Minibinder variants against a carboxymuconolactone decarboxylase protein

The binder covers a largely helical surface of its target, a carboxymuconolactone decarboxylase protein. Nonpolar patches of alanine, valine, isoleucine and leucine lie among arginines and acidic side chains, and a few loop residues complete the site. Every structure and every effect on binding described here is computed, not measured.

Target sequence: MKESTITKSPCPPMSEEDWPTEITDMKAGFAGGLNVYRTMAHHPALLKAWAPLRQHIVIDNALGAVRSELVILRAAHRMGSPYEWAHHVSRARALGISDTRISAMRGSPEGEDGLIARAVDALFDASRLPLDVENEVSDAMGRQATFDLIATVGFYTILGFILMTYDTPIDEAVEREFATRPI

Starting binder, 90 residues: MTPFERYFELLVEKAAEDALRRKQGSGISDEKMNDKIAYYVLEALMQMPYDEIGITIEQGQEYIVENYDDIAADVLALFKKLDAEAAAAQ

Co-folded model of the target and the binder:
């Protein structure tokens, strides 16, 4: 059985040598530091248009860091994206989220984590939040956070399609972490 | 300098520089910067030169969790210093 039989990707992560000149200014920031964005760099116009949305989704969102990572972990689970799962496990650990709480996002966690899981599931299963779920999320977190939950799921769904289409490798430091301490 | 002292220094520098770059594009206030420090530290964590420093990303994660208040204070202080230097140069 050869799950790891690799056809060479047509769009491997962009090397420093081949980095597109029209996005030279992005190389020192987020875009040069992670294989997902080194992959997107094959389309510089897309990456340029992506940057302001990424700023909001990753940094300026109304969810806050912990809720945002839990949304992403559930979305990564639903997509079956090994890259997104591993990277966001690593980020969640850096926030002090226990491995037990992280692993629970693949199941049926309780409380607010369960509400997050149900909301993400609804987007995948039904392409909407049913109004009772929308009300629960908005009551708990505010309506701007509800928009950001939806937007975060969409954002990482697009990245997941790119990652899995091009077999983007997990970044080396994260890959070692996950190999040593998988969840 | 120990690997963790070097990690602290590089982490703080990267996070503060990224925060300044964001402010130069948007005019974010110092109060709003405090709210975002965790995000910039998390972004920096993902981009550290772990092999050169001689620690693992897991050691970096644990270090950040255990030392967050010191890291955040130094990120904000360095950000304010860099911001003041940029303003004086204009």
């Amino acid at each position: 059985m050869k799950e790891s039989t690799i056809t060479k990707s047509p769009c491997p992560p962009m090397s420093e040598e081949d980095w597109p000149t029209e996005i030279t200014d992005m190389k020192a920031g987020f875009a040069g530091g992670l294989n997902v964005y080194r992959t997107m760099a094959h389309h510089p116009a897309l990456l340029k248009a992506w940057a302001p949305l990424r700023q909001h989704i990753v940094i300026d969102n109304a969810l806050g860091a912990v809720r945002s990572e839990l949304v992403i972990l559930r979305a990564a689970h639903r997509m079956g994206s090994p890259y997104e799962w591993a990277h966001h496990v690593s980020r969640a650990r850096a926030l002090g989220i226990s491995d037990t709480r992280i692993s629970a996002m693949r199941g049926s966690p309780e409380g607010e984590d369960g509400l997050i899981a149900r909301a993400v599931d609804a987007l995948f299963d039904a392409s909407r939040l049913p109004l009772d779920v929308e009300n629960e999320v908005s009551d708990a977190m505010g309506r701007q956070a509800t928009f950001d939950l939806i937007a975060t799921v969409g954002f990482y769904t697009i990245l997941g399609f790119i990652l899995m289409t091009y077999d983007t490798p997990i970044d080396e430091a994260v890959e070692r972490e996950f190999a040593t301490r998988p969840i | 300098m120990t690997p963790f002292e070097r990690y602290f220094e590089l982490l703080v520098e990267k996070a503060a520089e990224d925060a300044l770059r964001r402010k130069q594009g948007s005019g974010i206030s110092d109060e709003k910067m405090n709210d975002k420090i965790a995000y910039y530290v998390l972004e920096a964590l993902m981009q550290m030169p772990y092999d050169e420093i001689g620690i693992t990303i897991e050691q970096g994660q644990e270090y950040i969790v255990e030392n967050y208040d010191d890291i955040a204070a130094d990120v904000l202080a360095l950000f304010k210093k860099l911001d003041a230097e940029a303003a004086a140069a204009q």

Each design makes one swap in the working design, the best binder up to that point, and is compared with it.

1. Swapping tyrosine 50 to isoleucine, in the loop between binder helices 2 and 3, makes predicted binding much weaker. Tyr50 rests against target Ala173, whereas the isoleucine variant cannot be placed reliably on the target. A branched aliphatic side chain may be a poor substitute for the broad, flat ring.

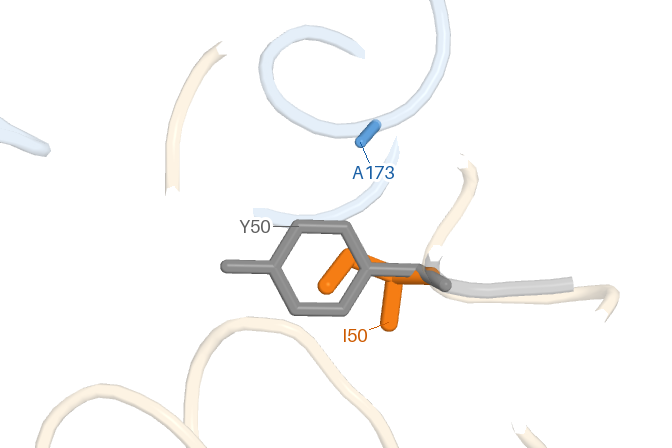
Tyrosine 50 to isoleucine, with the old side chain in gray, the new one in orange and target Ala173 in blue. In every panel, a dashed line is a polar contact in that particular model; the description keeps to bonds found in a majority of the models.

2. Predicted affinity is lower with leucine 42 to alanine, in binder helix 2. Leu42 lies against target Arg91 and Leu95, and without it the binding arrangement is uncertain. Alanine's methyl group is probably too short to reach Leu95 and the nonpolar stem of the arginine.

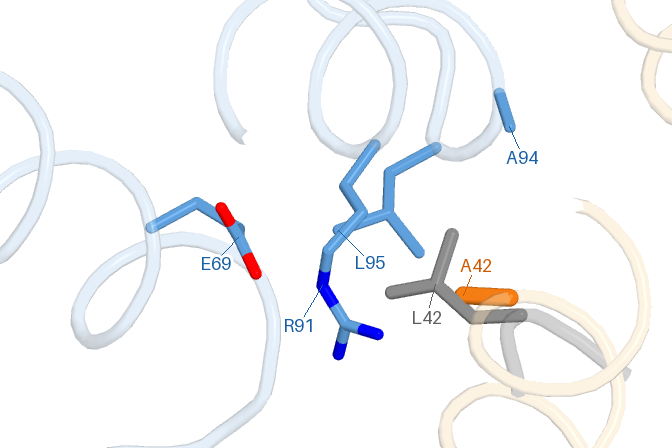
Leucine 42 to alanine, with target Glu69, Arg91, Ala94 and Leu95.

3. In binder helix 3, isoleucine 57 to arginine has a strongly negative predicted effect. Ile57 contacts target Ala173 and Glu177, and the variant yields no dependable complex. Arginine could in principle pair with the glutamate, but compact nonpolar packing seems to matter more.

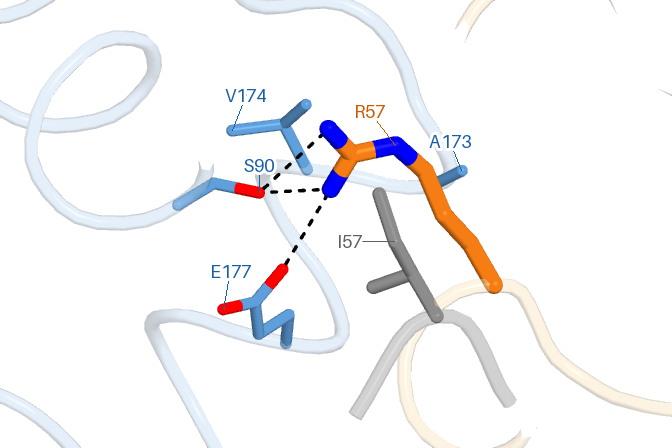
Isoleucine 57 to arginine, with target Ser90, Ala173, Val174 and Glu177.

4. Changing leucine 42 to aspartate gives much lower predicted affinity. No trustworthy arrangement replaces the leucine's packing against target Arg91 and Leu95. Despite the nearby arginine, a short carboxylate is likely to be costly to strip of water beside a hydrophobic residue.

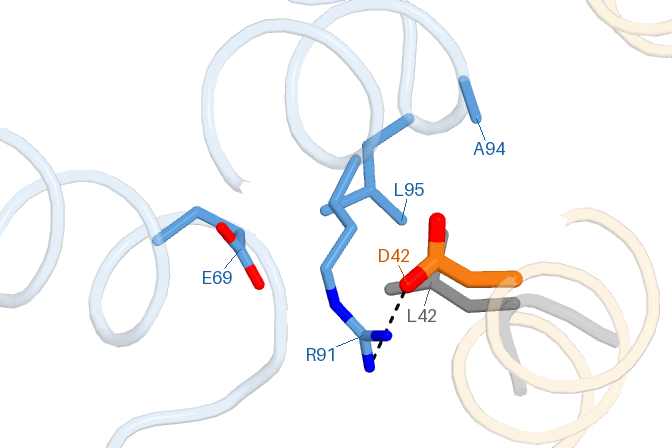
Leucine 42 to aspartate, near target Glu69, Arg91, Ala94 and Leu95.

5. With lysine 36 to asparagine, in binder helix 2, predicted binding is essentially unchanged. Lys36 only grazes target Ile59 and Asp60, while Asn36 sits against Ile59 and hydrogen-bonds to Asp60. The closer contact brings no evident benefit, and the working design keeps lysine.

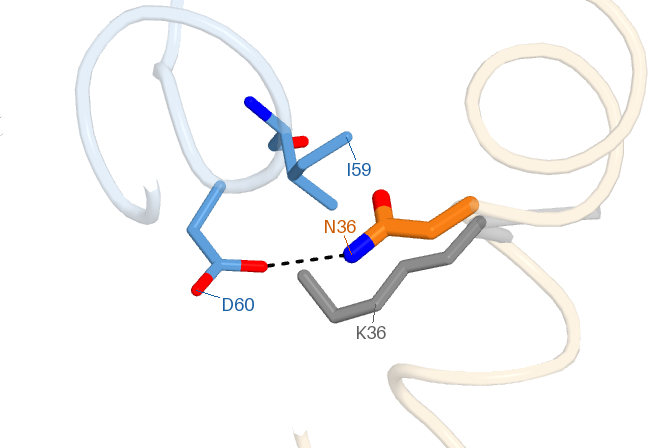
Lysine 36 to asparagine, with target Ile59 and Asp60.

6. Predicted binding is far weaker after swapping isoleucine 57 to lysine. The fit against target Ala173 and Glu177 gives way to an uncertain placement. As with arginine, a long, positively charged side chain appears ill suited to covering the alanine.

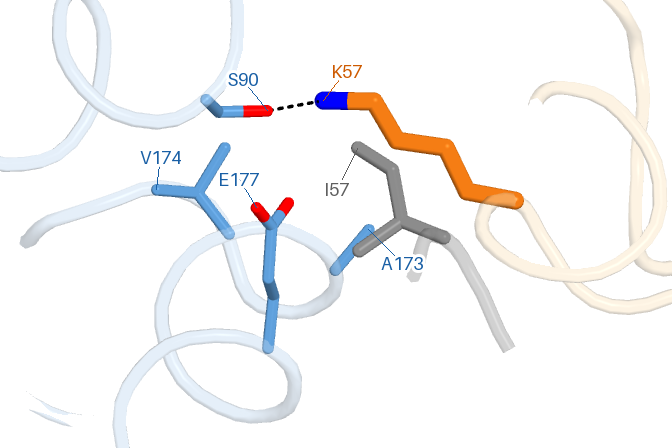
Isoleucine 57 to lysine, near target Ser90, Ala173, Val174 and Glu177.

7. The predicted effect of tyrosine 50 to glycine is strongly negative. No side chain remains to cover target Ala173, and the binder's position is unresolved. Glycine may also loosen the loop, adding to the cost of losing the ring.

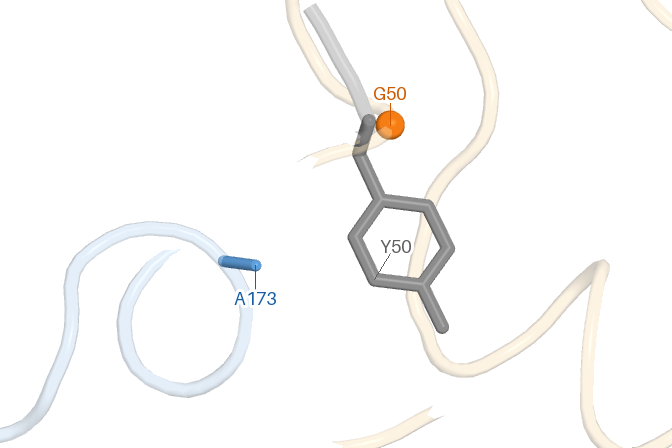
Tyrosine 50 to glycine, laid onto the working design's pose, with target Ala173.

8. Swapping isoleucine 57 to leucine leaves predicted affinity about the same. Leu57 retains the contacts with target Ala173 and Glu177 and also reaches Val174. Elsewhere, binder Tyr39 gains a hydrogen bond to target Asn61. Similar size and hydrophobicity probably explain the tolerance, and the swap is not carried forward.

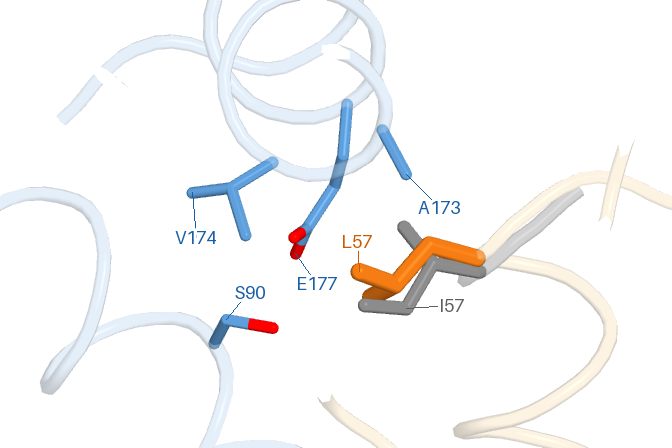
Isoleucine 57 to leucine, with target Ser90, Ala173, Val174 and Glu177.

9. In the binder loop, aspartate 51 to tryptophan makes predicted affinity far lower. Asp51 forms a salt bridge with target Arg176 while lying near the like charge of Glu172. The variant has no reliable bound structure. Losing the bridge, adding bulk, or both presumably outweighs any relief from repulsion.

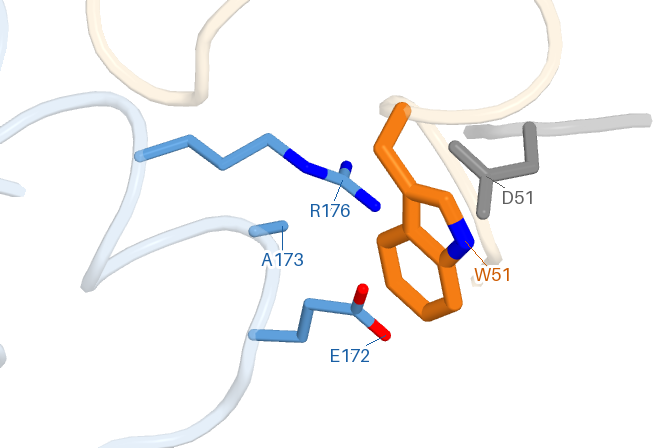
Aspartate 51 to tryptophan, overlaid on the working design's pose, with target Glu172, Ala173 and Arg176.

10. Tyrosine 50 to methionine gives weaker predicted binding. The ring that meets target Ala173 is gone, and the complex is again uncertain. The loss is smaller than with isoleucine or glycine, perhaps because a long, flexible, nonpolar chain can partly stand in for the ring.

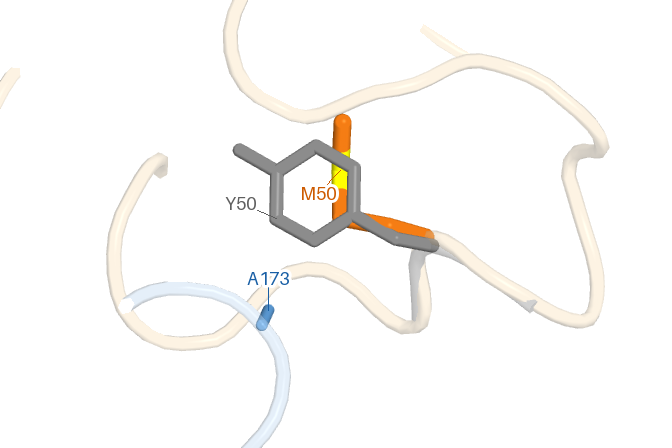
Tyrosine 50 to methionine, beside target Ala173.

11. For glutamate 43 to valine, in binder helix 2, predicted binding is much weaker. Glu43 forms salt bridges with target Arg54 and Arg91, while the variant cannot be positioned with confidence. Valine has no charge to offer these arginines, which likely accounts for the loss. The starting binder remains the working design.

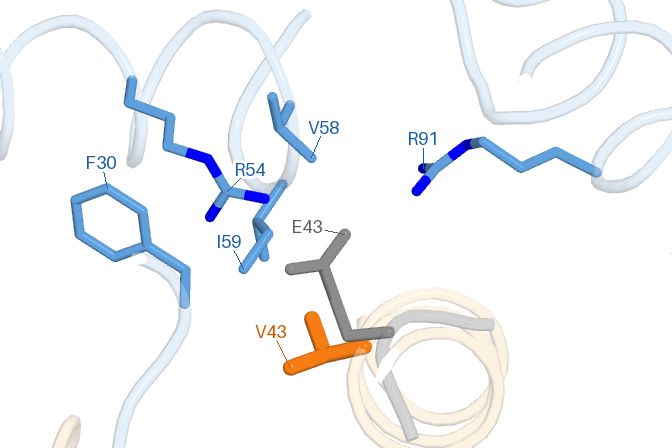
Glutamate 43 to valine, laid onto the working design's pose, with target Phe30, Arg54, Val58, Ile59 and Arg91.

12. In binder helix 1, arginine 22 to threonine makes predicted affinity much higher. Arg22 touches target Gln55 and forms a salt bridge with Asp60, whereas Thr22 keeps only the Gln55 contact. Binder Arg21 now meets target Gly29, and binder Gln47 meets target Leu34. A smaller side chain may let the binder settle better, though the contacts do not clearly explain so large a gain. Thr22 enters the working design.

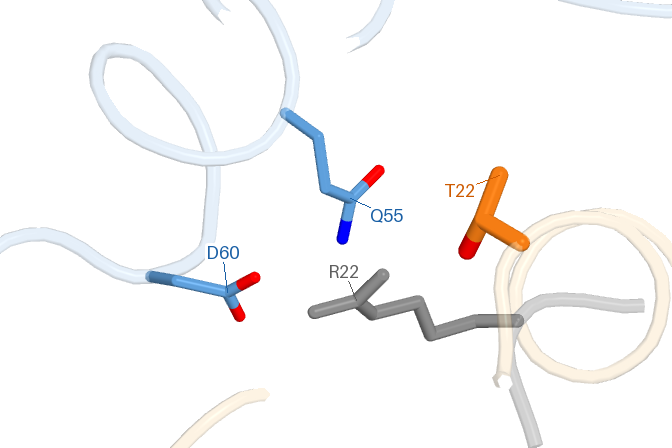
Arginine 22 to threonine, with target Gln55 and Asp60.

13. Swapping glutamate 43 to tyrosine has a large negative predicted effect. Tyrosine cannot reproduce the salt bridges to target Arg54 and Arg91, and no convincing complex emerges. Since a small aliphatic residue and a large aromatic one both fare poorly, negative charge is probably what this position needs.

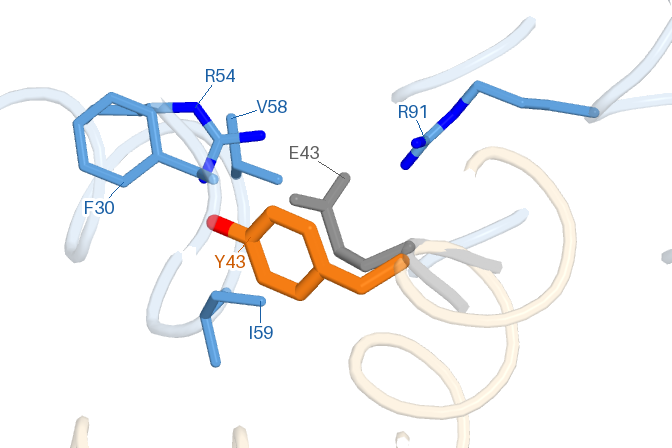
Glutamate 43 to tyrosine, overlaid on the working design's pose, with target Phe30, Arg54, Val58, Ile59 and Arg91.

14. Predicted affinity is far lower with tyrosine 50 to glutamate. Glu50 still touches target Ala173 and adds a salt bridge to Arg176. Binder Arg21 gains a hydrogen bond to the backbone of target Ala28 as binder Lys14 loses its own. Binder Gln47 and Val65 also lose contact with target Leu34 and Ala94, respectively. The new charge pair apparently cannot make up for the missing ring and these more distant losses.

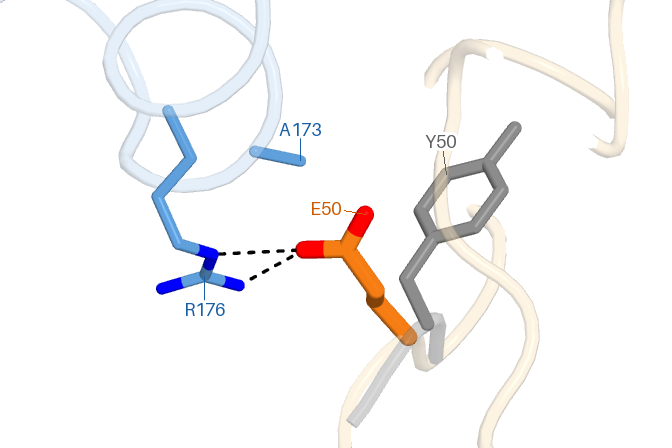
Tyrosine 50 to glutamate, with target Ala173 and Arg176.

15. With tyrosine 39 to serine, in binder helix 2, predicted binding is stronger. In the working design, Tyr39 lies across target Val58, Ile59, Asn61, Gly64 and Ala65, hydrogen-bonding to Asn61 and to the backbone of Gly64 and Ala65. Ser39 touches only Ile59. Binder Arg21 also loses its packing with target Ala28 and Gly29, as does binder Gln47 with target Leu34. These losses do not explain the gain, although the ring may have been an awkward fit. Ser39 is carried forward with Thr22.

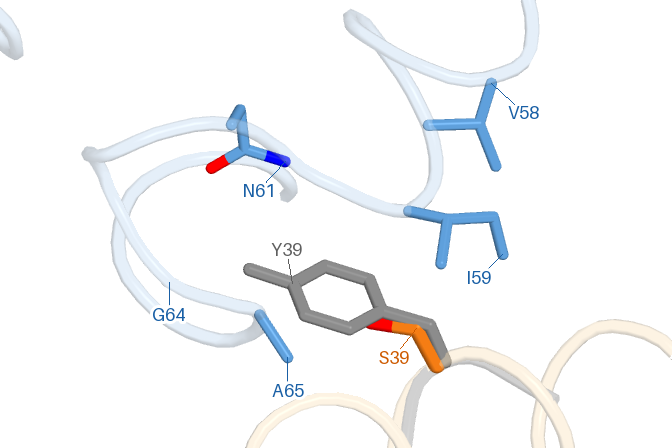
Tyrosine 39 to serine, with target Val58, Ile59, Asn61, Gly64 and Ala65.

16. Changing lysine 23 to tyrosine, in binder helix 1, gives much stronger predicted binding. Lys23 has no consistent partner on the target, whereas Tyr23 rests against target Asp60 and hydrogen-bonds to it. Binder Leu42 also gains contact with target Glu69. The rigid ring plausibly supplies packing surface while holding a hydroxyl donor near the carboxylate. Tyr23 is kept.

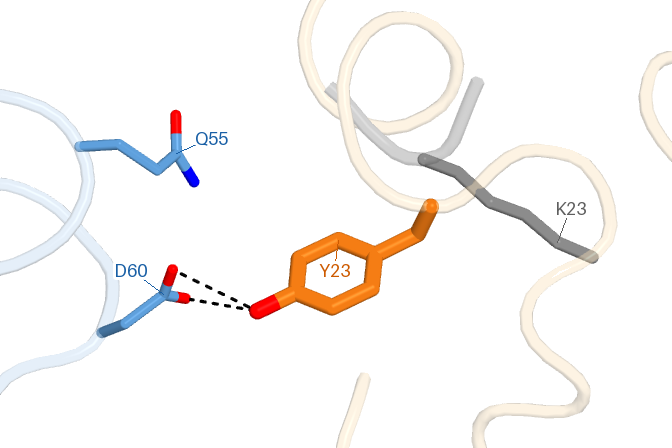
Lysine 23 to tyrosine, with target Gln55 and Asp60.

The best design overall combines arginine 22 to threonine, lysine 23 to tyrosine and tyrosine 39 to serine. Its predicted affinity is much higher than the starting binder's, and its interface is modelled with confidence.

Final sequence: MTPFERYFELLVEKAAEDALRTYQGSGISDEKMNDKIASYVLEALMQMPYDEIGITIEQGQEYIVENYDDIAADVLALFKKLDAEAAAAQ

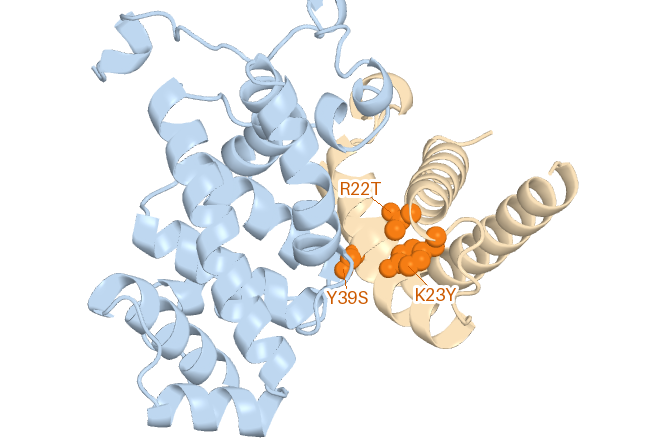
The whole final complex, with the target in pale blue, the binder in pale orange and the side chains that differ from the start as orange spheres.

On binder helix 2, the predictions favor an acidic Glu43 facing target Arg54 and Arg91, and a sizeable hydrophobic Leu42 against target Arg91 and Leu95. In the loop, they favor aromatic Tyr50 over target Ala173 and acidic Asp51 beside target Arg176. On helix 3, either isoleucine or leucine suits position 57. Binder Met46 and Gln61 also contact the target around Ser90, but no swap tests them.

Along the target stretch from Gln55 to Asp60, the predictions favor smaller polar residues at binder positions 22 and 39, namely threonine and serine, and a tyrosine at 23 that can hydrogen-bond to Asp60.

The swaps to avoid, by these predictions, are those that replace the acids at binder positions 43 and 51 with nonpolar or aromatic residues, remove the ring at 50, put a short or acidic residue at 42, or bring positive charge to 57. An opposite charge nearby, or a greater number of contacts, is not enough by itself to make predicted binding stronger.